# Substitutions in a minibinder against Aspergillus IF5A

An aspartate in a target loop is ringed by positively charged side chains of the starting binder. The target is an Aspergillus protein containing the C-terminal domain of translation elongation factor IF5A, and the 77-residue binder meets it mainly through helices 2 and 3.

Target sequence: MSDNEQHSHQSEASKLRERGHMVIDGRPCAILKKSTLDYQLYFVARDLFTGKELEATLDQDASVEVPQVTRMEFPLSYIDNGFLHLIEPGGTEKDNVRLPDNEIGRQITEFNEAGTDVTVTVIAAMGEEAAISVKEAC

Starting binder: QTIEEVRRELREAMIDLLAARNGPDFAALYREERRRQKRALQRLFEEYGSRNREIRFLYYLRFLFFRFFRRIVRANQ

Modelled complex:
Amino acid sequence: MSDNEQHSHQSEASKLRERGHMVIDGRPCAILKKSTLDYQLYFVARDLFTGKELEATLDQDASVEVPQVTRMEFPLSYIDNGFLHLIEPGGTEKDNVRLPDNEIGRQITEFNEAGTDVTVTVIAAMGEEAAISVKEAC
Amino acid sequence: QTIEEVRRELREAMIDLLAARNGPDFAALYREERRRQKRALQRLFEEYGSRNREIRFLYYLRFLFFRFFRRIVRANQ
């Protein structure tokens, strides 16, 4: 059953577009720039989770892995031991997303300590997840 | 404060919000009760620990109650 889940697929490099995604060095990346270099395609992309810029030069017909990237919003229930406890659709607890050590994590913490309900946006790709934004729940 | 007391307070908040749902102050009451009930649950976690299943269930029940009333707040905007 898990072998039928599409966490990535193969595509031809010429079909990839800026604002799309690709795997470089095993990392899920967002494509920032696509250009031609010596009759090949040159990609500049950013790792979705680390933020590191990566590059790839590929033949136009090369097979490239494209990750399935999802963005979902979850209500925050509470924070415990450095993890966000989120509410999935259907009401089960999602507790595998770490409180980020950045501006977003600071905002989440401030809202939580004030008793303000928030919704957290989680990006997921290739088995990794991270909180990337937060907003007050209505 | 006990788990049973917080459960009762949540039920009473639901009753109060239902009674006030057509009133002009509903959005303010909704926000006040939502915040108050979250703080009550946070105090329960501090006292009983975050692994307590009854308190986790109350967080979920609170979420369902206030999700329902949020639709009324949005309809009045």
């Amino acid at each position: 059953m898990s072998d039928n889940e599409q966490h990535s697929h193969q595509s031809e490099a010429s079909k990839l577009r800026e604002r799309g995604h690709m795997v470089i060095d095993g990392r899920p990346c967002a494509i920032l720039k696509k250009s031609t270099l010596d009759y090949q395609l040159y990609f500049v992309a950013r790792d979705l989770f680390t933020g590191k810029e990566l590059e790839a030069t590929l033949d136009q017909d090369a097979s490239v892995e494209v990750p399935q990237v999802t963005r979902m919003e979850f209500p925050l229930s509470y924070i415990d031991n450095g993890f966000l406890h989120l509410i999935e659709p259907g009401g089960t607890e999602k507790d595998n997303v770490r409180l980020p050590d950045n501006e977003i994590g600071r905002q989440i913490t401030e809202f939580n300590e004030a008793g303000t309900d928030v919704t957290v946006t989680v990006i997921a790709a290739m088995g990794e997840e991270a909180a990337i934004s937060v907003k007050e729940a209505c | 404060q006990t788990i049973e007391e917080v459960r009762r307070e949540l039920r009473e908040a639901m009753i109060d919000l239902l009674a006030a749902r057509n009133g002009p102050d509903f959005a303010a009451l909704y926000r006040e009760e939502r915040r108050r009930q979250k703080r009550a649950l946070q105090r329960l976690f501090e006292e009983y620990g975050s692994r307590n299943r009854e308190i986790r269930f109350l967080y979920y029940l609170r979420f369902l109650f206030f999700r329902f009333f949020r639709r009324i707040v949005r309809a009045n905007q």

Every structure and binding effect here is computed, not measured. Substitutions are made in the binder, each trial starting from the best design so far, called the template.

## Trial 1: R35Q/Q42I/F63A

R35 hydrogen-bonds to target A114 and T116, Q42 bonds to target N112's backbone, and F63 rests on target P75 and I87. With R35Q/Q42I/F63A, predicted affinity falls. No reliable pose emerges, so the cause is unclear.

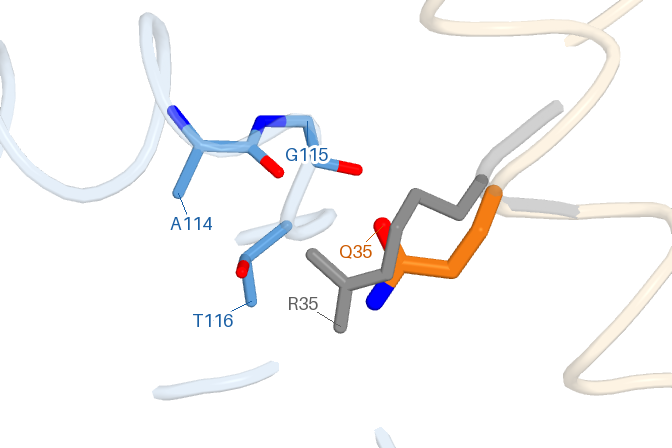
R35Q near target A114, G115 and T116, with the old side chain gray, the new orange and target residues blue. Throughout, dashed lines are the polar contacts of just the one model drawn; only those that persist from model to model count as bonds in the text.

## Trial 2: R39N/Y59S

R39 grazes target A114, while Y59 lies against target S77 and Y78. For R39N/Y59S, the model expects binding to weaken. Placement is uncertain; serine may be too small to replace the ring.

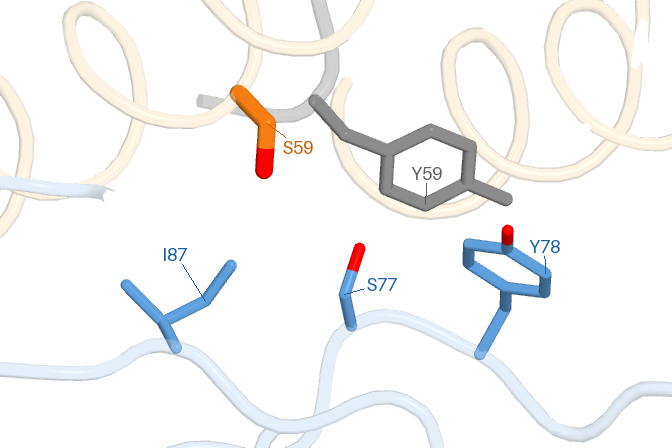
Y59S near target S77, Y78 and I87.

## Trial 3: R34F/K38E/R62Y

All three original residues form salt bridges with target D117. The R34F/K38E/R62Y variant's computed affinity decreases, without a dependable pose. Replacing positive charge with rings and an acid plausibly disfavors this aspartate.

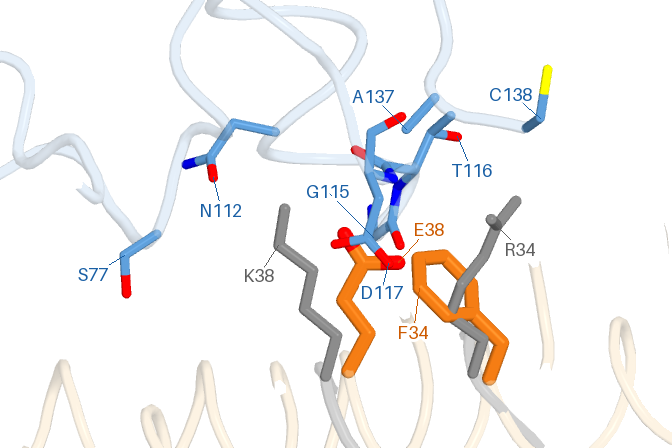
K38E and R34F, overlaid on the template's pose, near target N112 and D117.

## Trial 4: R34I/Y60Q/F63M

R34 binds target D117 and C138, Y60 touches target G91, and F63 covers target P75 and I87. For R34I/Y60Q/F63M, predicted affinity drops. The model cannot place it confidently; losing both rings may matter.

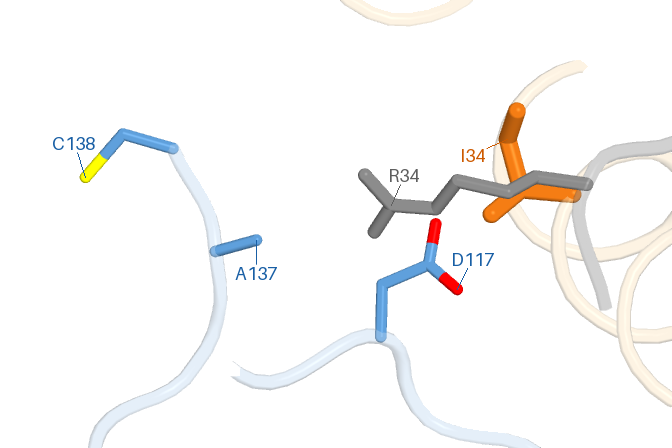
R34I near target D117, A137 and C138.

## Trial 5: R35M/R56L/R62I

These arginines reach target A114–T116, Y78 and D117, respectively. Introducing R35M/R56L/R62I lowers modelled affinity. The pose is unresolved, but these hydrophobic side chains cannot reproduce arginine's polar bonds.

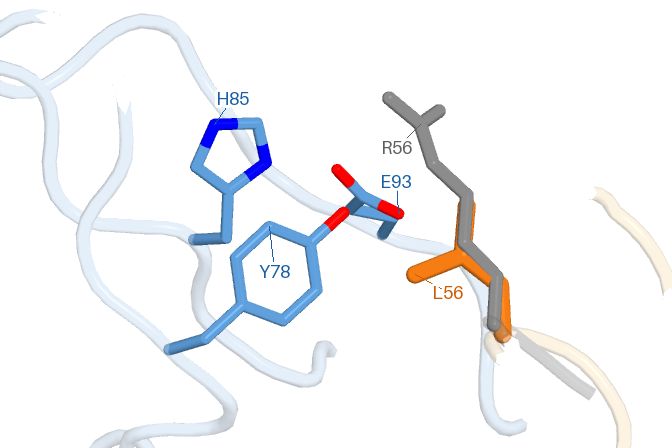
R56L, overlaid on the template's pose, near target Y78, H85 and E93.

## Trial 6: R35Q/K38R/R43E

R35 and K38 both contact target G115 and T116, with K38 also bridging to target D117; R43 has no steady partner. R35Q/K38R/R43E leaves the predicted hold tighter and becomes the template.

R38 keeps the salt bridge and hydrogen-bonds to target N112 and the backbone of L76 and S77. Q35 only grazes the target, E43 stays clear, and Q42 loses its backbone bond. Arginine's branched tip, with several hydrogen-bond donors, likely helps, though it is not tested alone.

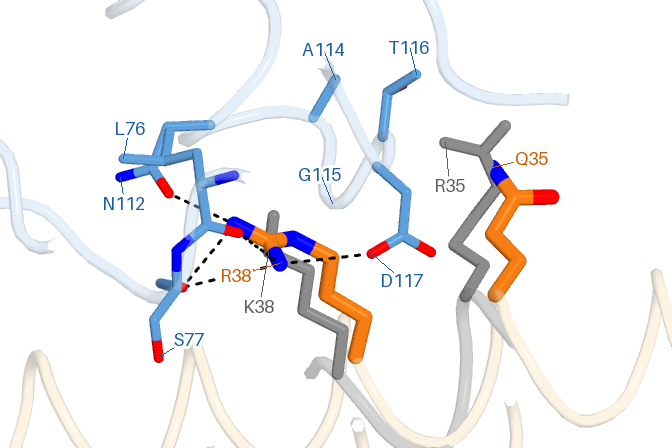
K38R and R35Q near target L76, S77, N112, G115 and D117.

## Trial 7: R34Y/Q42L

R34 pairs with target D117 and C138's backbone, while Q42 brushes target N112. Should the binder carry R34Y/Q42L, its predicted affinity will fall sharply. No trustworthy pose results; bulky, less polar side chains may suit this polar patch poorly.

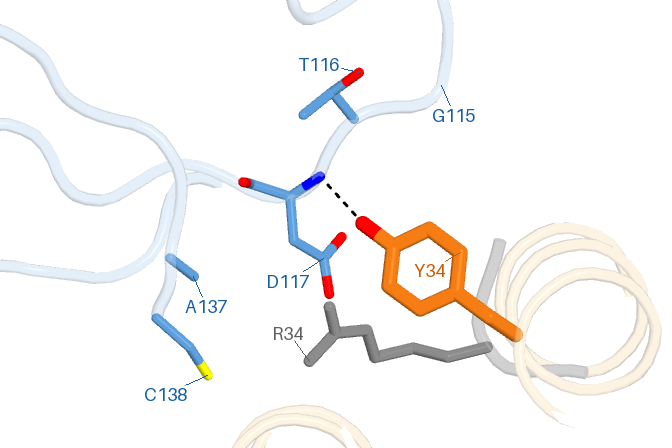
R34Y near target D117, A137 and C138.

## Trial 8: R38E/Y59A

R38 links target L76, S77, N112 and D117; Y59 sits on target S77 and Y78. For R38E/Y59A, the model expects much weaker binding and finds no reliable arrangement. Charge repulsion and lost ring packing could both contribute.

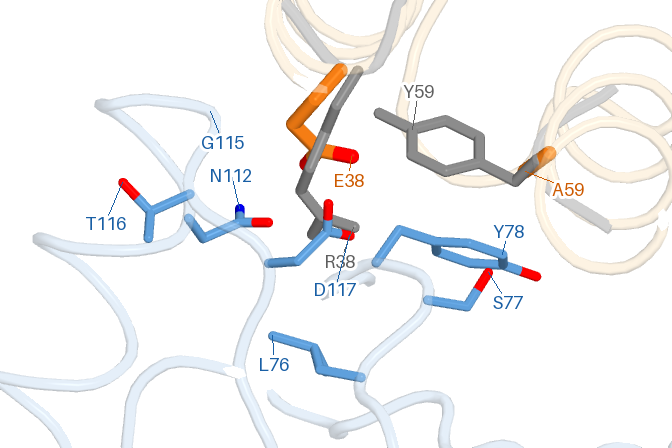
R38E and Y59A, overlaid on the template's pose, near target Y78, N112 and D117.

## Trial 9: Q42N/E46R

Q42 scarcely reaches target N112, and E46 has no lasting contact. The Q42N/E46R variant's predicted affinity increases greatly, making it the template.

N42 bonds to target N112's backbone, Q35 engages target A114 and G115, and Y60 gains target I87, though R38 and Y59 each lose some packing. The shorter amide may fit better. R46 makes no steady contact but could favor the acidic target from a distance.

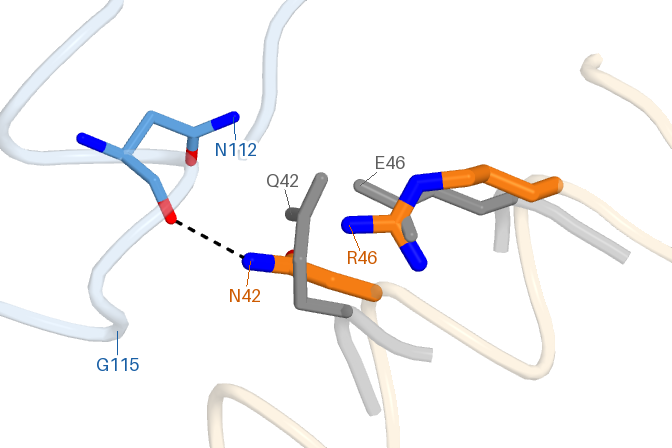
Q42N and E46R near target N112 and G115.

## Trial 10: A13G/R34Q/F63Y

A13 is off the interface, R34 binds target D117 and C138, and F63 covers target P75 and I87. For A13G/R34Q/F63Y, computed affinity stays about level, and the template stands.

Q34 hydrogen-bonds to target D117, Y63 preserves the packing, and binder R31 gains a salt bridge to target E136. Charge at position 34 appears dispensable.

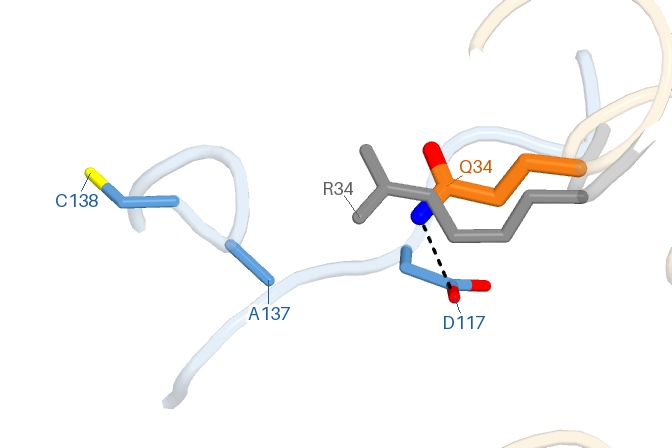
R34Q near target D117, A137 and C138.

## Trial 11: Q35M/Y60H/R62Y

Q35 bonds to target A114, Y60 lies on target I87 and G91, and R62 bridges to target D117. Introducing Q35M/Y60H/R62Y lowers predicted affinity steeply.

M35 and H60 barely reach the target, while Y62 offers D117 only a neutral hydrogen bond and packing. These losses probably outweigh new contacts with target S77.

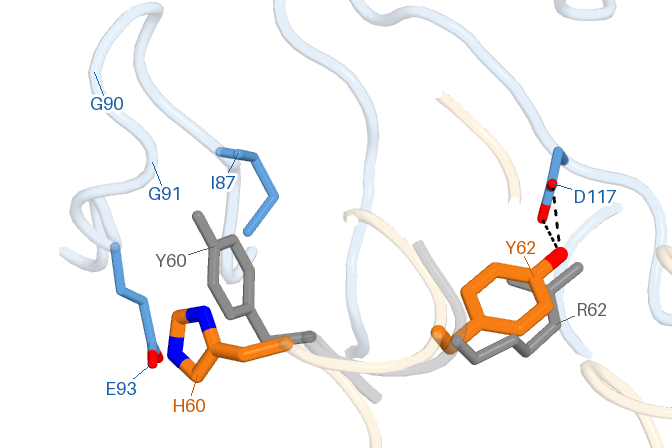
Y60H and R62Y near target I87, G91 and D117.

## Trial 12: R38Y/R56Y

R38 holds its network around target N112 and D117; R56 now touches target Y78 and bridges to D80. R38Y/R56Y leaves the modelled hold far looser. The pose is uncertain, but tyrosine can supply neither salt bridge.

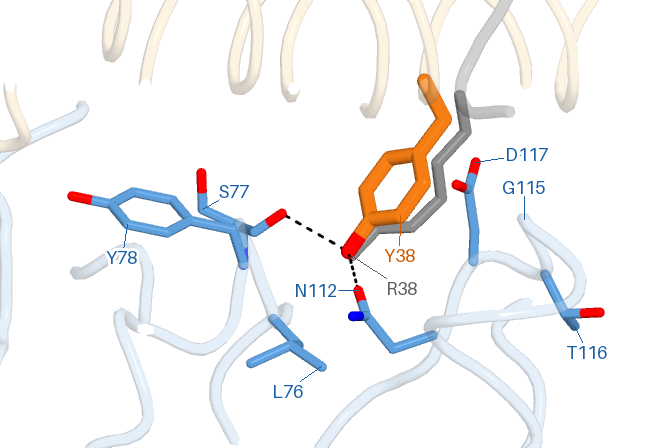
R38Y near target L76, S77, N112 and D117.

## Trial 13: S50Y/R56W/R74V

S50 and R56 both bind target D80, while R74 skims target C138. Should the binder carry S50Y/R56W/R74V, its expected affinity will drop sharply.

Y50 and V74 find no steady partners, and W56 lies against target Y78 and E93. A ring amid these acids is probably a poor exchange for positive charge.

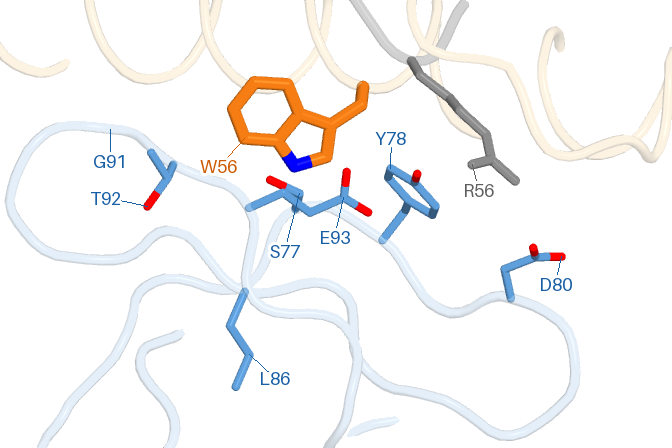
R56W near target Y78, D80 and E93.

## Trial 14: Q35I/R38K/N42D

Q35 and N42 bond to the target backbone at A114 and N112, respectively, flanking R38's network. For Q35I/R38K/N42D, the model expects binding to fall greatly.

K38 bonds to target N112 but misses L76, S77 and D117. I35 and D42 make only glancing contact, and R34 loses its polar bonds. Charge alone seems insufficient at position 38.

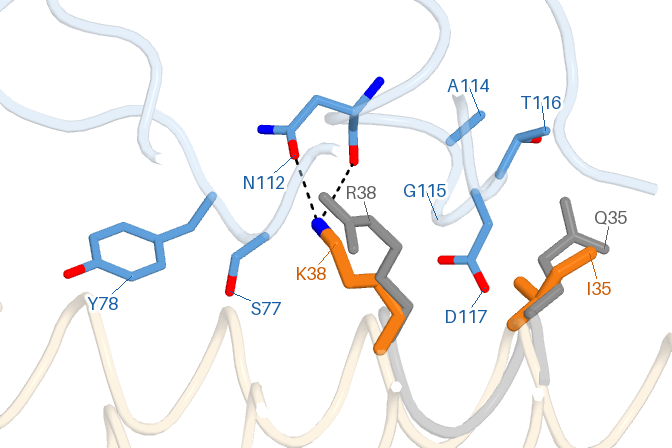
R38K and Q35I near target N112, A114 and D117.

## Trial 15: R38D/R56L/R70D

R38 and R56 pair with target D117 and D80, respectively; R70 brushes target C138. The R38D/R56L/R70D variant's predicted affinity decreases heavily. No dependable pose forms, plausibly because acids now face an acidic surface.

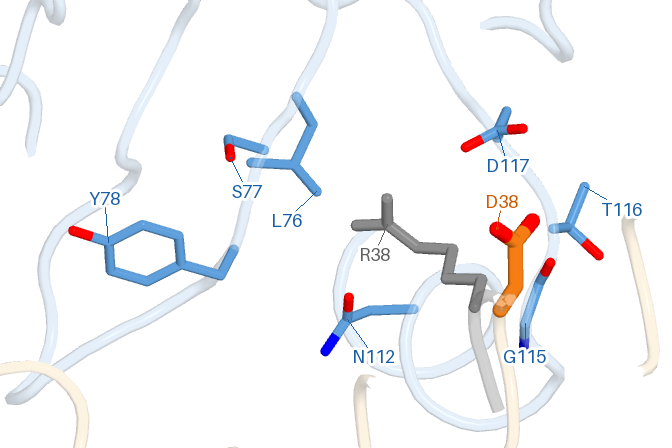
R38D, overlaid on the template's pose, near target S77, N112 and D117.

## Trial 16: R39E/Y59F/Y60W

R39 now bonds to target A114's backbone, Y59 touches target Y78, and Y60 covers target I87 and G91. For R39E/Y59F/Y60W, computed affinity falls far below the template's.

F59 keeps its packing, but E39 loses the bond, and W60 gives up its packing for a bond to target G91's backbone. Positions 39 and 60 are the likelier causes.

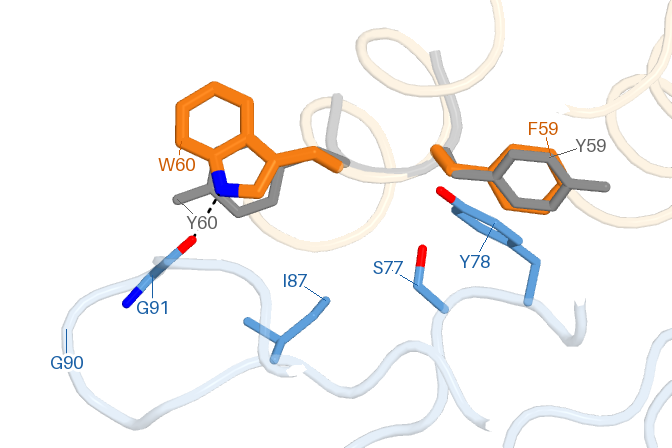
Y60W and Y59F near target Y78, I87 and G91.

## Trial 17: R34A/F45G/S50A

R34 binds target D117 and C138, F45 rests on target Y78 and D80, and S50 hydrogen-bonds to target D80. Introducing R34A/F45G/S50A raises predicted affinity, and the variant becomes the template.

A34 barely reaches the target and G45 loses contact, but A50 settles against target Y78 and D80. Binder R51 gains D80 packing and a salt bridge to target D95, while Q35 shifts its bond to target T116. Removing bulk may let the binder's loop approach more closely.

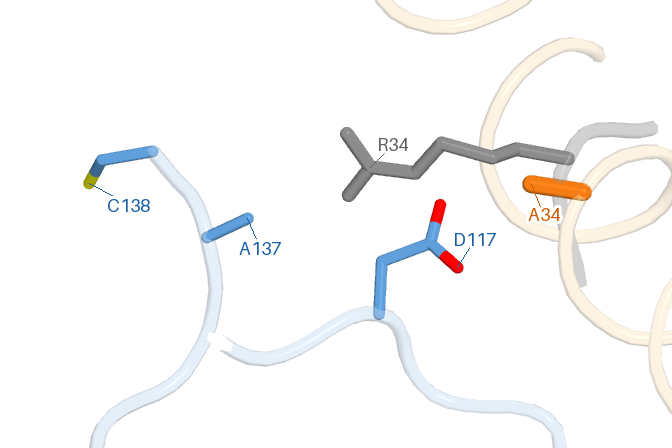
R34A near target D117, A137 and C138.

## Trial 18: Y60A/R62K/F66M

Y60 covers target I87 and G91, R62 bridges to target D117, and F66 grazes that aspartate. Y60A/R62K/F66M leaves the predicted hold much looser.

K62 keeps the bridge and M66 the light contact, but A60 loses touch, and binder R51 releases target D95. The missing ring is the likeliest cause.

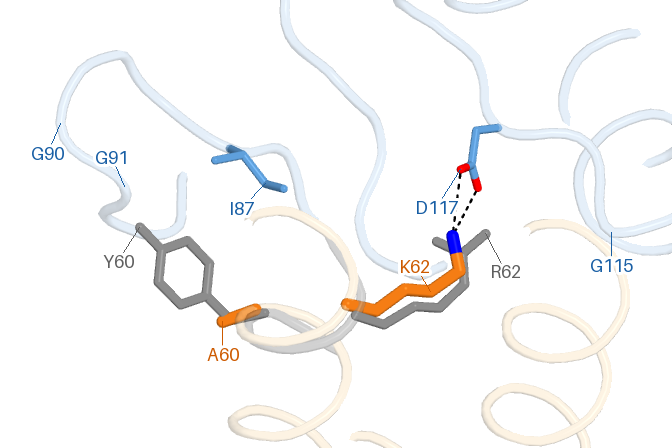
R62K and Y60A near target I87, G91 and D117.

## What this target wants

The best design comes from trial 17 and carries R34A/R35Q/K38R/Q42N/R43E/F45G/E46R/S50A. Its interface is confidently modelled, and its predicted binding far exceeds the starting binder's.

Final binder: QTIEEVRRELREAMIDLLAARNGPDFAALYREEAQRQRRALNELGREYGARNREIRFLYYLRFLFFRFFRRIVRANQ

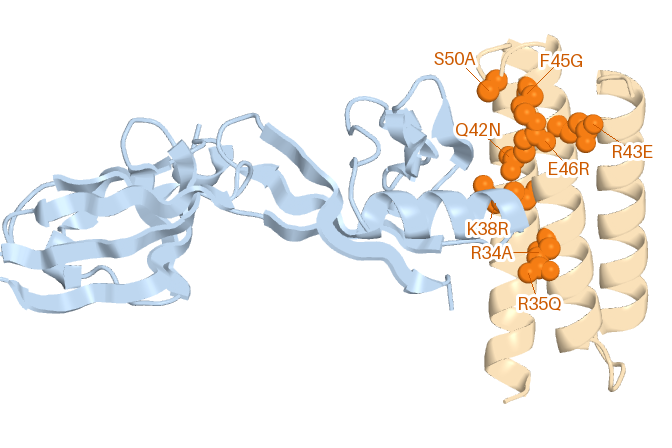
The final complex, target pale blue and binder pale orange, with side chains that differ from the start as orange spheres.

Because substitutions came in groups, individual preferences remain inferences. The predictions favor arginine at binder position 38, joining target D117, N112 and the L76–S77 backbone. Nearby, they favor hydrogen-bond donors at Q35, R39 and N42 for the target's N112–T116 stretch. Binder R62, R31, R51 and R56 supply positive charge to target D117, E136, D95 and E93, respectively.

They also favor aromatic packing: binder Y59 on target S77 and Y78, Y60 on target I87 and G91, and phenylalanine or tyrosine at 63 on target P75 and I87. Small residues suit binder positions 34, 45 and 50, at least together.

The changes to avoid, by these predictions, are acids at binder positions 38, 39 and 42, large hydrophobic groups at 34 and 35, neutral residues at 56 and 62, and replacement of Y60.